# Nanobody variants against a DUF465 domain-containing protein

The target is a DUF465 domain-containing protein from Phyllobacteriaceae.

Target sequence: MSDQEQAEIRLAVARLKQEHADFDAAINAMIQVGCDQLRIQRMKKKKLIIKDKLQELEDKVIPDIIA

Starting nanobody (VHH) binder, numbered sequentially along the chain: QVQLVESGGGMVQPGGSLRLSCAASGFTYSFYLDSWVRRAPGKGPEWVSYILNFNGYTDYADSVKGRFTISRDNAKNTLYLQMNSLKPEDTALYYCARVDLSYYGPSKVIWGQGTQVTVSS

Here is the predicted structure of the unmutated complex.
Amino acid sequence: MSDQEQAEIRLAVARLKQEHADFDAAINAMIQVGCDQLRIQRMKKKKLIIKDKLQELEDKVIPDIIA
Amino acid sequence: QVQLVESGGGMVQPGGSLRLSCAASGFTYSFYLDSWVRRAPGKGPEWVSYILNFNGYTDYADSVKGRFTISRDNAKNTLYLQMNSLKPEDTALYYCARVDLSYYGPSKVIWGQGTQVTVSS
């Protein structure tokens, strides 16, 4: 895997980590404004899908500490 | 100082339409959830709709789905609620609310003062 492909994967990992955190914050806000449990559960499922994609991409990352 | 100011309420006949506005000012964060919540006479608050500003996702309570549309004008920093096919049960004080999404943990909800919608003949 080229250095460019690794950089692209690392960028995608960073973006997914941010998206996961964004959905987590959104769920907390939905609770505060009184959104119903079904809609909160659907948003939690979206967050889980992001976590699954994140785990798949993280398996492809080559650690920086290996020379 | 942060502020949300609702407008556009009034009296309308059943089947009519209104558009509510919520002008936001003083906010320094750009990652938030905006929501409409209403309080009918003698009842507690009822969530109506929200919009996530980061991806544009929206959702609605079942009681208003198909009749109400939430939207934003980012240039004017204004939240809207288009209310069509209004019913007497939609009569309430309508509040807009904003929740900062850039902070982990419980964020403070900022509320407007409310605008009255009355649906009656």
């Amino acid at each position: 895997m080229s250095d460019q492909e690794q950089a692209e994967i690392r960028l995608a990992v960073a973006r997914l980590k941010q998206e996961h955190a964004d959905f987590d914050a959104a769920i907390n806000a939905m609770i505060q404004v009184g959104c119903d449990q079904l809609r909160i559960q659907r948003m939690k499922k979206k967050k889980l899908i992001i976590k699954d994609k994140l785990q798949e991409l993280e398996d492809k990352v080559i650690p920086d500490i290996i020379a | 100082q942060v502020q949300l100011v609702e407008s556009g309420g009034g009296m309308v006949q059943p089947g009519g339409s209104l558009r509510l506005s919520c002008a936001a000012s003083g906010f320094t964060y750009s990652f938030y959830l905006d929501s409409w919540v209403r309080r009918a006479p003698g009842k507690g608050p009822e969530w109506v709709s929200y919009i996530l500003n980061f991806n544009g996702y929206t959702d609605y309570a079942d009681s208003v789905k198909g009749r109400f549309t939430i939207s934003r004008d980012n240039a004017k920093n204004t939240l809207y609620l288009q209310m069509n096919s209004l019913k007497p049960e939609d009569t309430a004080l309508y509040y807009c609310a904003r929740v900062d999404l850039s902070y982990y943990g419980p964020s403070k909800v900022i509320w407007g003062q409310g605008t009255q919608v009355t649906v009656s003949s």

All structures and outcomes here are computed predictions, not measurements.

## Trial 1: N55->S and S107->L

Binder N55 in CDR2 grazes target F23, and binder S107 in CDR3 makes a backbone hydrogen bond to target Q32. Together, the changes are predicted to disfavor binding, so the starting design remains the baseline. The variant has no reliable bound arrangement, leaving no contacts to explain the result.

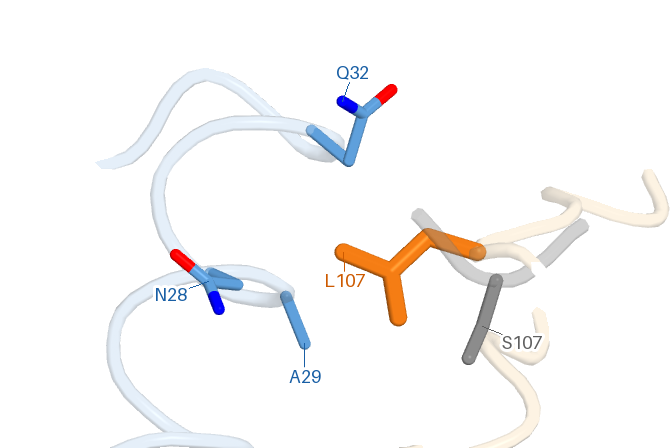
S107->L beside target N28, A29 and Q32, with the old side chain gray, the new one orange and target residues blue. The close-ups each come from a single predicted structure, whose polar contacts are dashed; the text counts only contacts that most of the models share.

## Trial 2: F31->M and Y103->H

Binder F31 in CDR1 rests against target D22, while binder Y103 in CDR3 has no consistent contact. The binder bearing both changes outperforms the baseline in the prediction and replaces it. M31 keeps the contact with target D22, and H103 reaches target A21. The smaller ring may sit more easily against this helix, though either change could account for the gain.

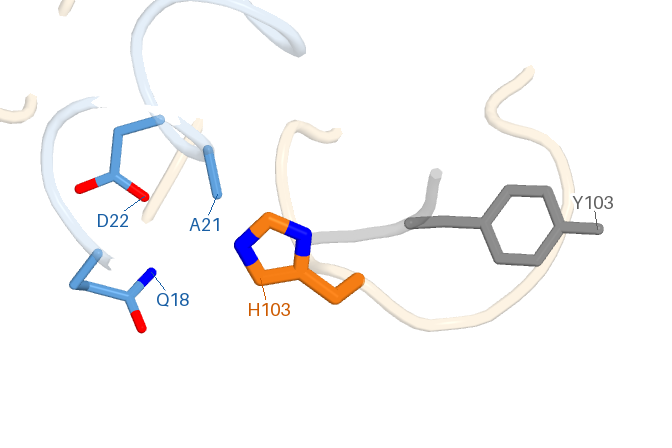
Y103->H beside target Q18, A21 and D22.

## Trial 3: G56->D and H103->Y

Binder G56 in CDR2 makes no lasting contact, and binder H103 touches target A21. At a glance, the pair seems to hurt predicted binding badly, and it is dropped. Neither D56 nor Y103 holds a contact. Losing the histidine's packing may matter, as may replacing a flexible glycine in a loop.

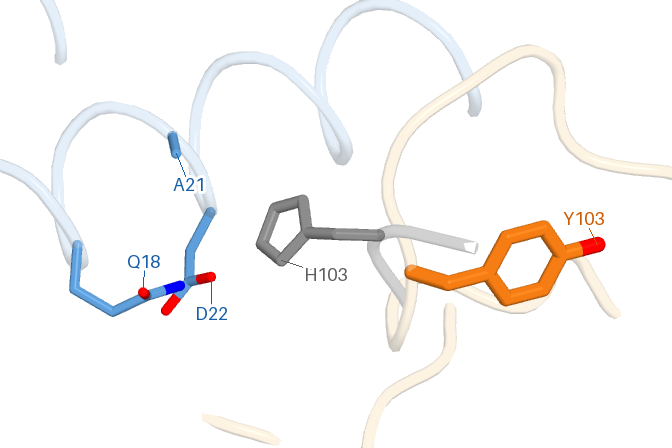
H103->Y beside target Q18, A21 and D22.

## Trial 4: M31->N and S35->Y

In the binder's CDR1, M31 lies against target D22 and S35 against target V33. Should the binder carry both changes, its affinity is expected to fall sharply, so the baseline stays. No convincing complex emerges. One possibility is that tyrosine is too large for the space serine occupies.

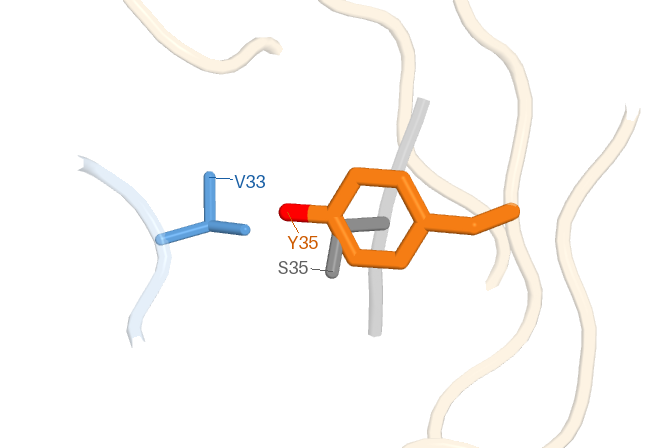
S35->Y beside target V33.

## Trial 5: Y50->M and Y57->D

In the binder's CDR2, Y50 covers target M30 and C35, and Y57 meets target M43. These changes within the binding region are predicted to disfavor binding and are not kept. M50 retains only target M30, while D57 trades its packing for a salt bridge with target K46. The charge pair apparently does not repay the nonpolar surface given up with the rings.

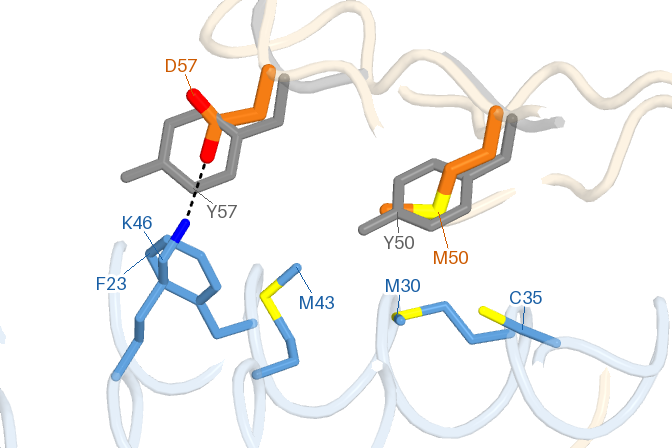
Y50->M and Y57->D among target F23, M30, C35, M43 and K46.

## Trial 6: L101->I and H103->Y

In the binder's CDR3, L101 sits on target A25 and H103 on target A21. The modelled binder bearing these changes underperforms the baseline and is set aside. I101 touches target A25 and A26, and Y103 meets target A25 instead of A21. The loop may fit less well with a beta-branched side chain and a larger ring gathered around the same alanine.

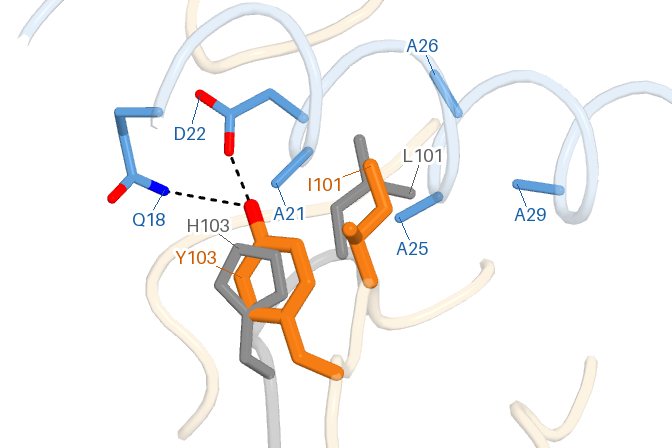
L101->I and H103->Y along target Q18, A21, D22, A25, A26 and A29.

## Trial 7: Y29->S and K108->P

Neither binder Y29 in CDR1 nor binder K108 in CDR3 consistently touches the target. On a quick pass, the pair seems to help predicted binding, and it joins the baseline. S29 still makes no regular contact, and P108 only brushes target Q32, so contacts explain little. Proline might stiffen CDR3 between binder S107 and V109, which both engage target Q32.

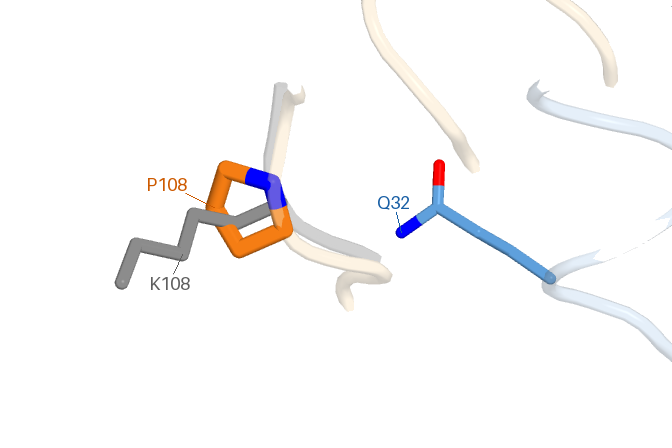
K108->P beside target Q32.

## Trial 8: M31->F and D100->L

Binder M31 contacts target D22, while binder D100 in CDR3 has no stable partner on the target. With both changes, the binder's affinity is expected to rise, and this variant becomes the baseline. The restored F31 spans target D22 and A25, and L100 makes no regular contact.

Elsewhere, binder H103 regains contact with target A21 and adds a hydrogen bond to target D22, while binder L33 loses target M30 and binder L101 loses target A26. The gain could reflect the ring's wider coverage, a resettling of CDR3, or both.

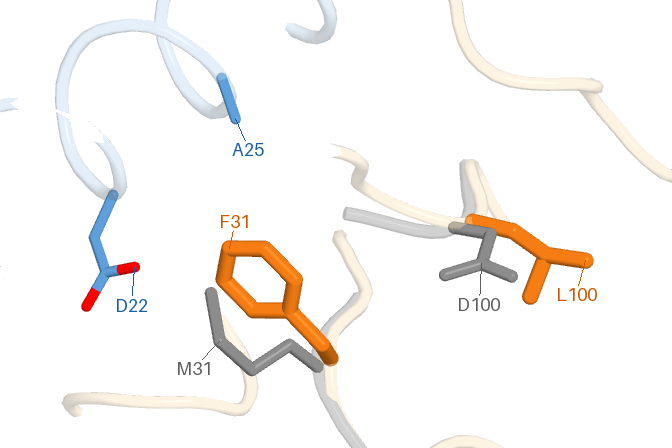
M31->F and D100->L with target D22 and A25.

## Trial 9: Y50->D and D59->R

Binder Y50 lies over target M30 and C35, and binder D59 packs against target R39 and forms a salt bridge with it. The changes strongly disfavor binding in the prediction and are discarded. The binder cannot be placed with confidence. Plausibly, aspartate suits the nonpolar patch poorly, and arginine turns attraction to target R39 into repulsion.

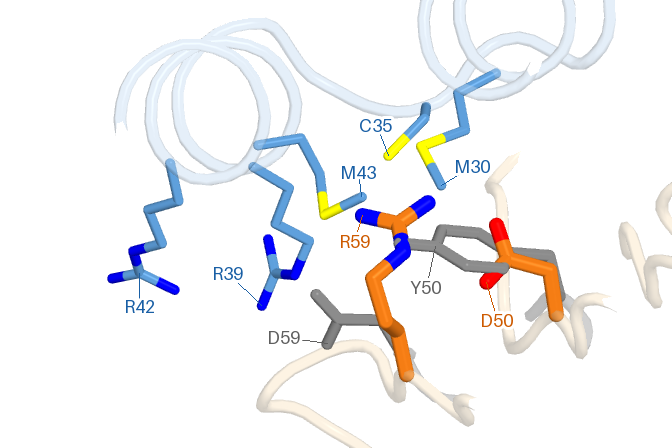
Y50->D and D59->R among target M30, C35, R39, R42 and M43.

## Trial 10: F54->Y and Y57->M

In the binder's CDR2, F54 touches target D22 and A26, and Y57 touches target M43. The binder bearing both changes is predicted to perform about like the baseline, which is retained. Y54 keeps target D22 but loses A26, while M57 reaches target F23 as well as M43. The loss and gain may offset each other, or both positions may tolerate similar large side chains.

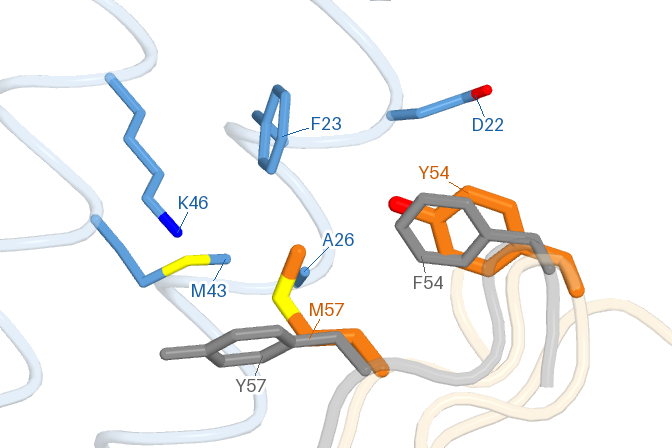
F54->Y and Y57->M among target D22, F23, A26, M43 and K46.

## Trial 11: S35->Q and H103->N

Binder S35 adjoins target V33, and binder H103 rests on target A21 and D22, hydrogen bonding to the latter. In brief, the pair seems to hurt computed binding severely and is not adopted. No dependable pose is found. Crowding at binder position 35 would fit trial 4 too, but neither trial isolates it.

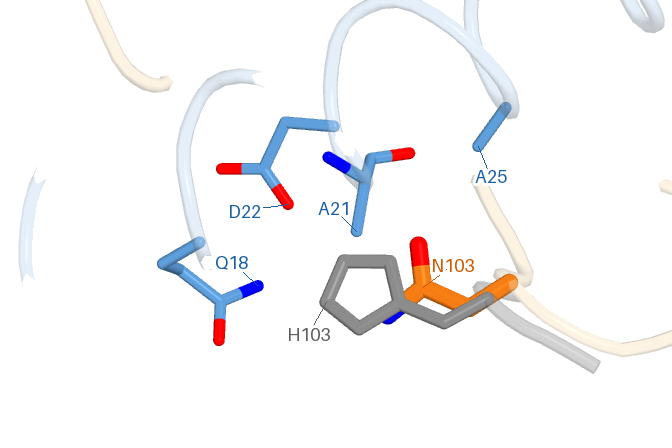
H103->N beside target Q18, A21, D22 and A25.

## Trial 12: L52->T and D59->E

In the binder's CDR2, L52 covers target A26 and D59 pairs with target R39. Should the binder carry these changes, its predicted affinity will drop steeply, so neither is kept. The bound arrangement is too uncertain to read. Threonine offers less nonpolar surface, and glutamate, despite keeping the charge, may be too long for the existing salt bridge.

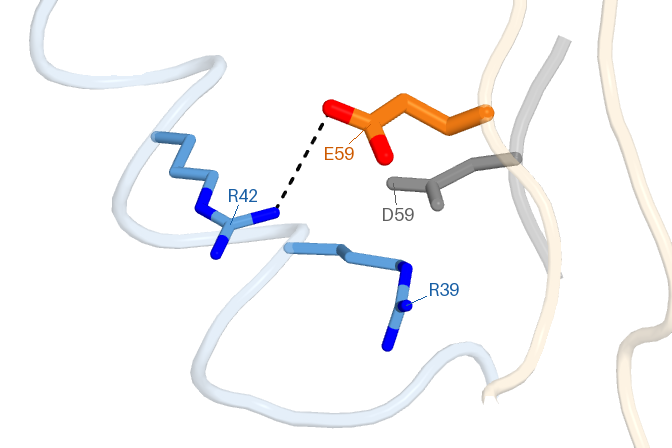
D59->E beside target R39 and R42.

## Trial 13: V99->Y and H103->Q

In the binder's CDR3, V99 meets target A29, and H103 engages target A21 and D22. These changes are computed to disfavor binding heavily, and the baseline stands. Y99 reaches target A25 and A29, but Q103 holds no contact. Binder L33 also loses target V33, and framework W47 loses target G34, suggesting that the bulky tyrosine may nudge the helix away.

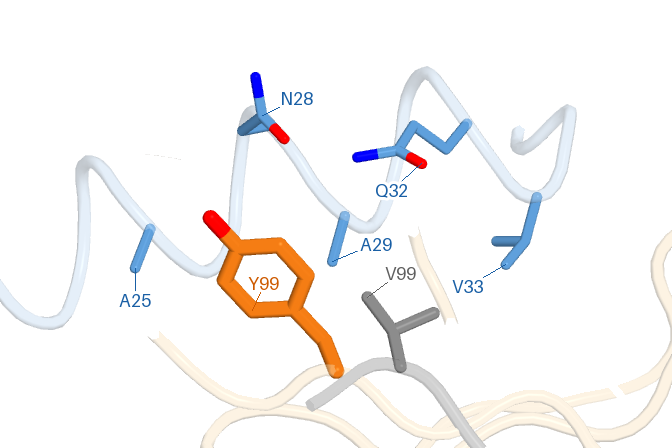
V99->Y beside target A25, N28, A29, Q32 and V33.

## Trial 14: H103->I and V109->R

Binder H103 touches target A21 and hydrogen bonds to target D22, and binder V109 in CDR3 leans on target Q32. The binder bearing this pair falls far short of the baseline in the prediction and is dropped. It has no trustworthy placement. Isoleucine's side chain cannot hydrogen bond, and arginine may be too long or too charged for valine's site.

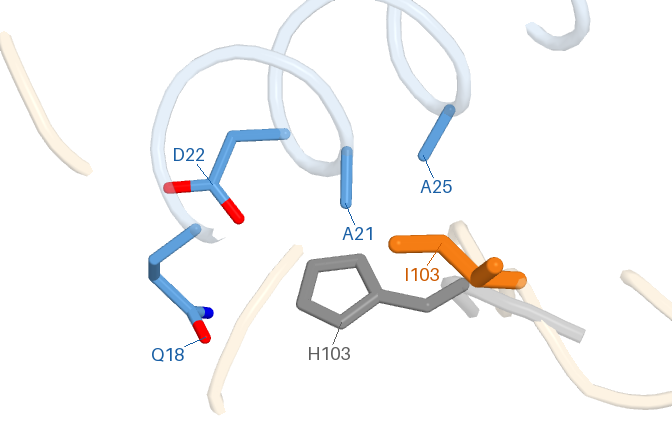
H103->I beside target Q18, A21, D22 and A25, with the variant laid onto the earlier design's pose.

## Trial 15: Y50->W and H103->N

Binder Y50 contacts target M30 and C35, and binder H103 contacts target A21 and D22. On a quick read, the changes seem to hurt predicted binding, and the baseline holds. W50 keeps tyrosine's partners, and binder L33 gains target M30. N103 hydrogen bonds to the backbone of target A21 but gives up the histidine's packing and its bond to target D22. That loss is a plausible cause, though tryptophan's effect is not separated.

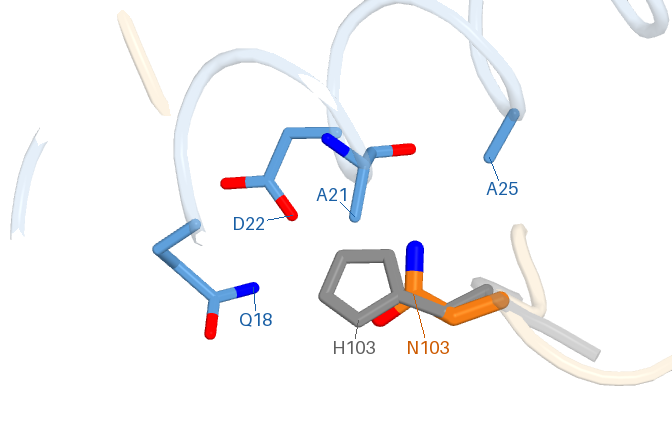
H103->N near target Q18, A21, D22 and A25.

## Trial 16: L101->I and H103->Y

The changes from trial 6 recur on the present baseline, where binder L101 touches target A25 and binder H103 engages target A21 and D22. If the binder carries them, its affinity is expected to fall greatly, so they are left out. I101 touches target A25 and A29. Y103 hydrogen bonds to target Q18 and D22 and lies against target A21, D22 and A25, while binder L33 gains target M30. These richer contacts do not explain the decline.

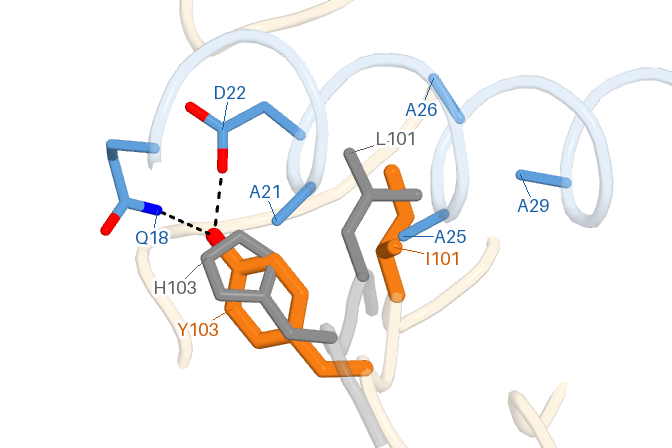
L101->I and H103->Y near target Q18, A21, D22, A25, A26 and A29.

## Trial 17: L52->Y and H103->R

Binder L52 sits over target A26, and binder H103 over target A21 and D22. The pair is predicted to disfavor binding strongly and is not carried forward. No well-defined complex results. Both replacements are larger and may crowd the helix, even though arginine could in principle pair with target D22.

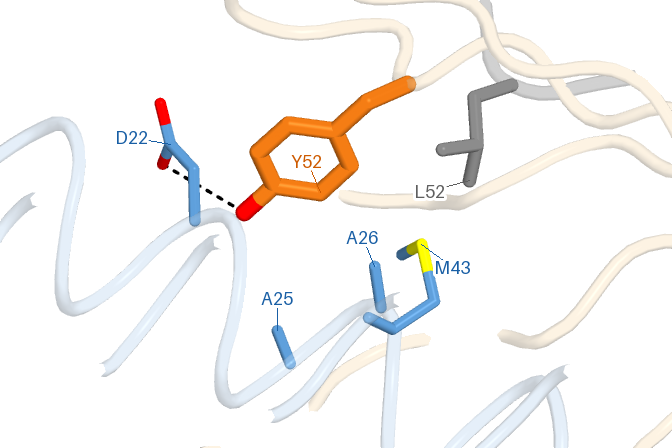
L52->Y beside target D22, A25, A26 and M43.

## Trial 18: V99->T and H103->Y

Binder V99 rests on target A29, and binder H103 touches target A21 and bonds to target D22. The modelled binder bearing these changes underperforms the baseline by a wide margin and does not replace it. T99 still meets target A29. Y103 keeps the histidine's contacts and adds a hydrogen bond to target Q18, but binder L33 and W47 both lose target V33. A hydroxyl in a nonpolar site, or a shift caused by the larger ring, may outweigh the added bond.

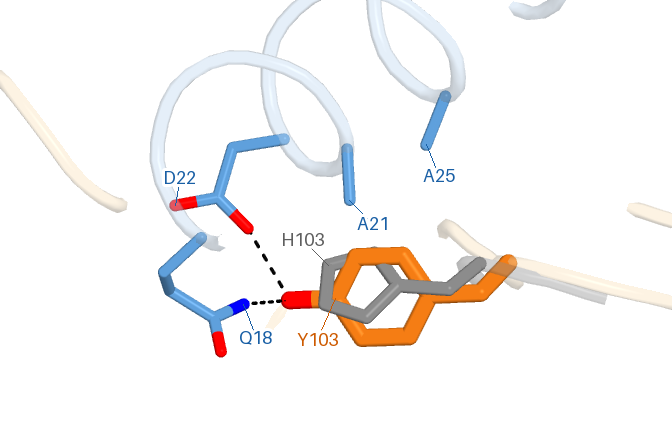
H103->Y near target Q18, A21, D22 and A25.

## The best design

The variant from trial 8 ranks highest and is predicted to bind far better than the start. It differs by Y29->S, D100->L, Y103->H and K108->P, with binder position 31 back at phenylalanine.

Final sequence: QVQLVESGGGMVQPGGSLRLSCAASGFTSSFYLDSWVRRAPGKGPEWVSYILNFNGYTDYADSVKGRFTISRDNAKNTLYLQMNSLKPEDTALYYCARVLLSHYGPSPVIWGQGTQVTVSS

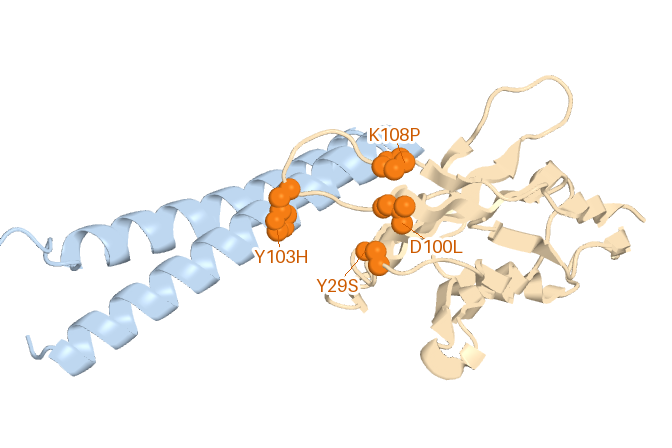
The final complex, with the target pale blue, the binder pale orange and side chains that differ from the start as orange spheres.

## What this target wants from a binder

The predictions favor close nonpolar packing along the target's alanine-rich helix. Binder F31 and L101 cover target A25, binder L52 and F54 cover target A26, and binder L33 and V99 cover target A29. Further along, small binder S35 adjoins target V33, the rings of binder W47 and Y50 meet target C35, and binder Y57 meets target M43. Tyrosine at binder position 54 together with methionine at 57 appears tolerated.

Among polar contacts, they favor histidine at binder position 103, against target A21 and hydrogen bonded to target D22. Every variant replacing it ranks lower, although always alongside another change. The best design also pairs acidic binder D59 and D62 with target R39, and holds target Q32 with binder S107 and V109. Binder S29, L100 and P108 accompany predicted gains despite little or no contact.

Because all changes come in pairs, the cautions are inferences. The predictions argue against larger side chains at binder position 35, charge at 50, 57 or 109, and bulky or polar replacements at 52 and 99. They also favor leaving binder D59 and L101 as they are, and they do not consistently reward an added salt bridge or hydrogen bond.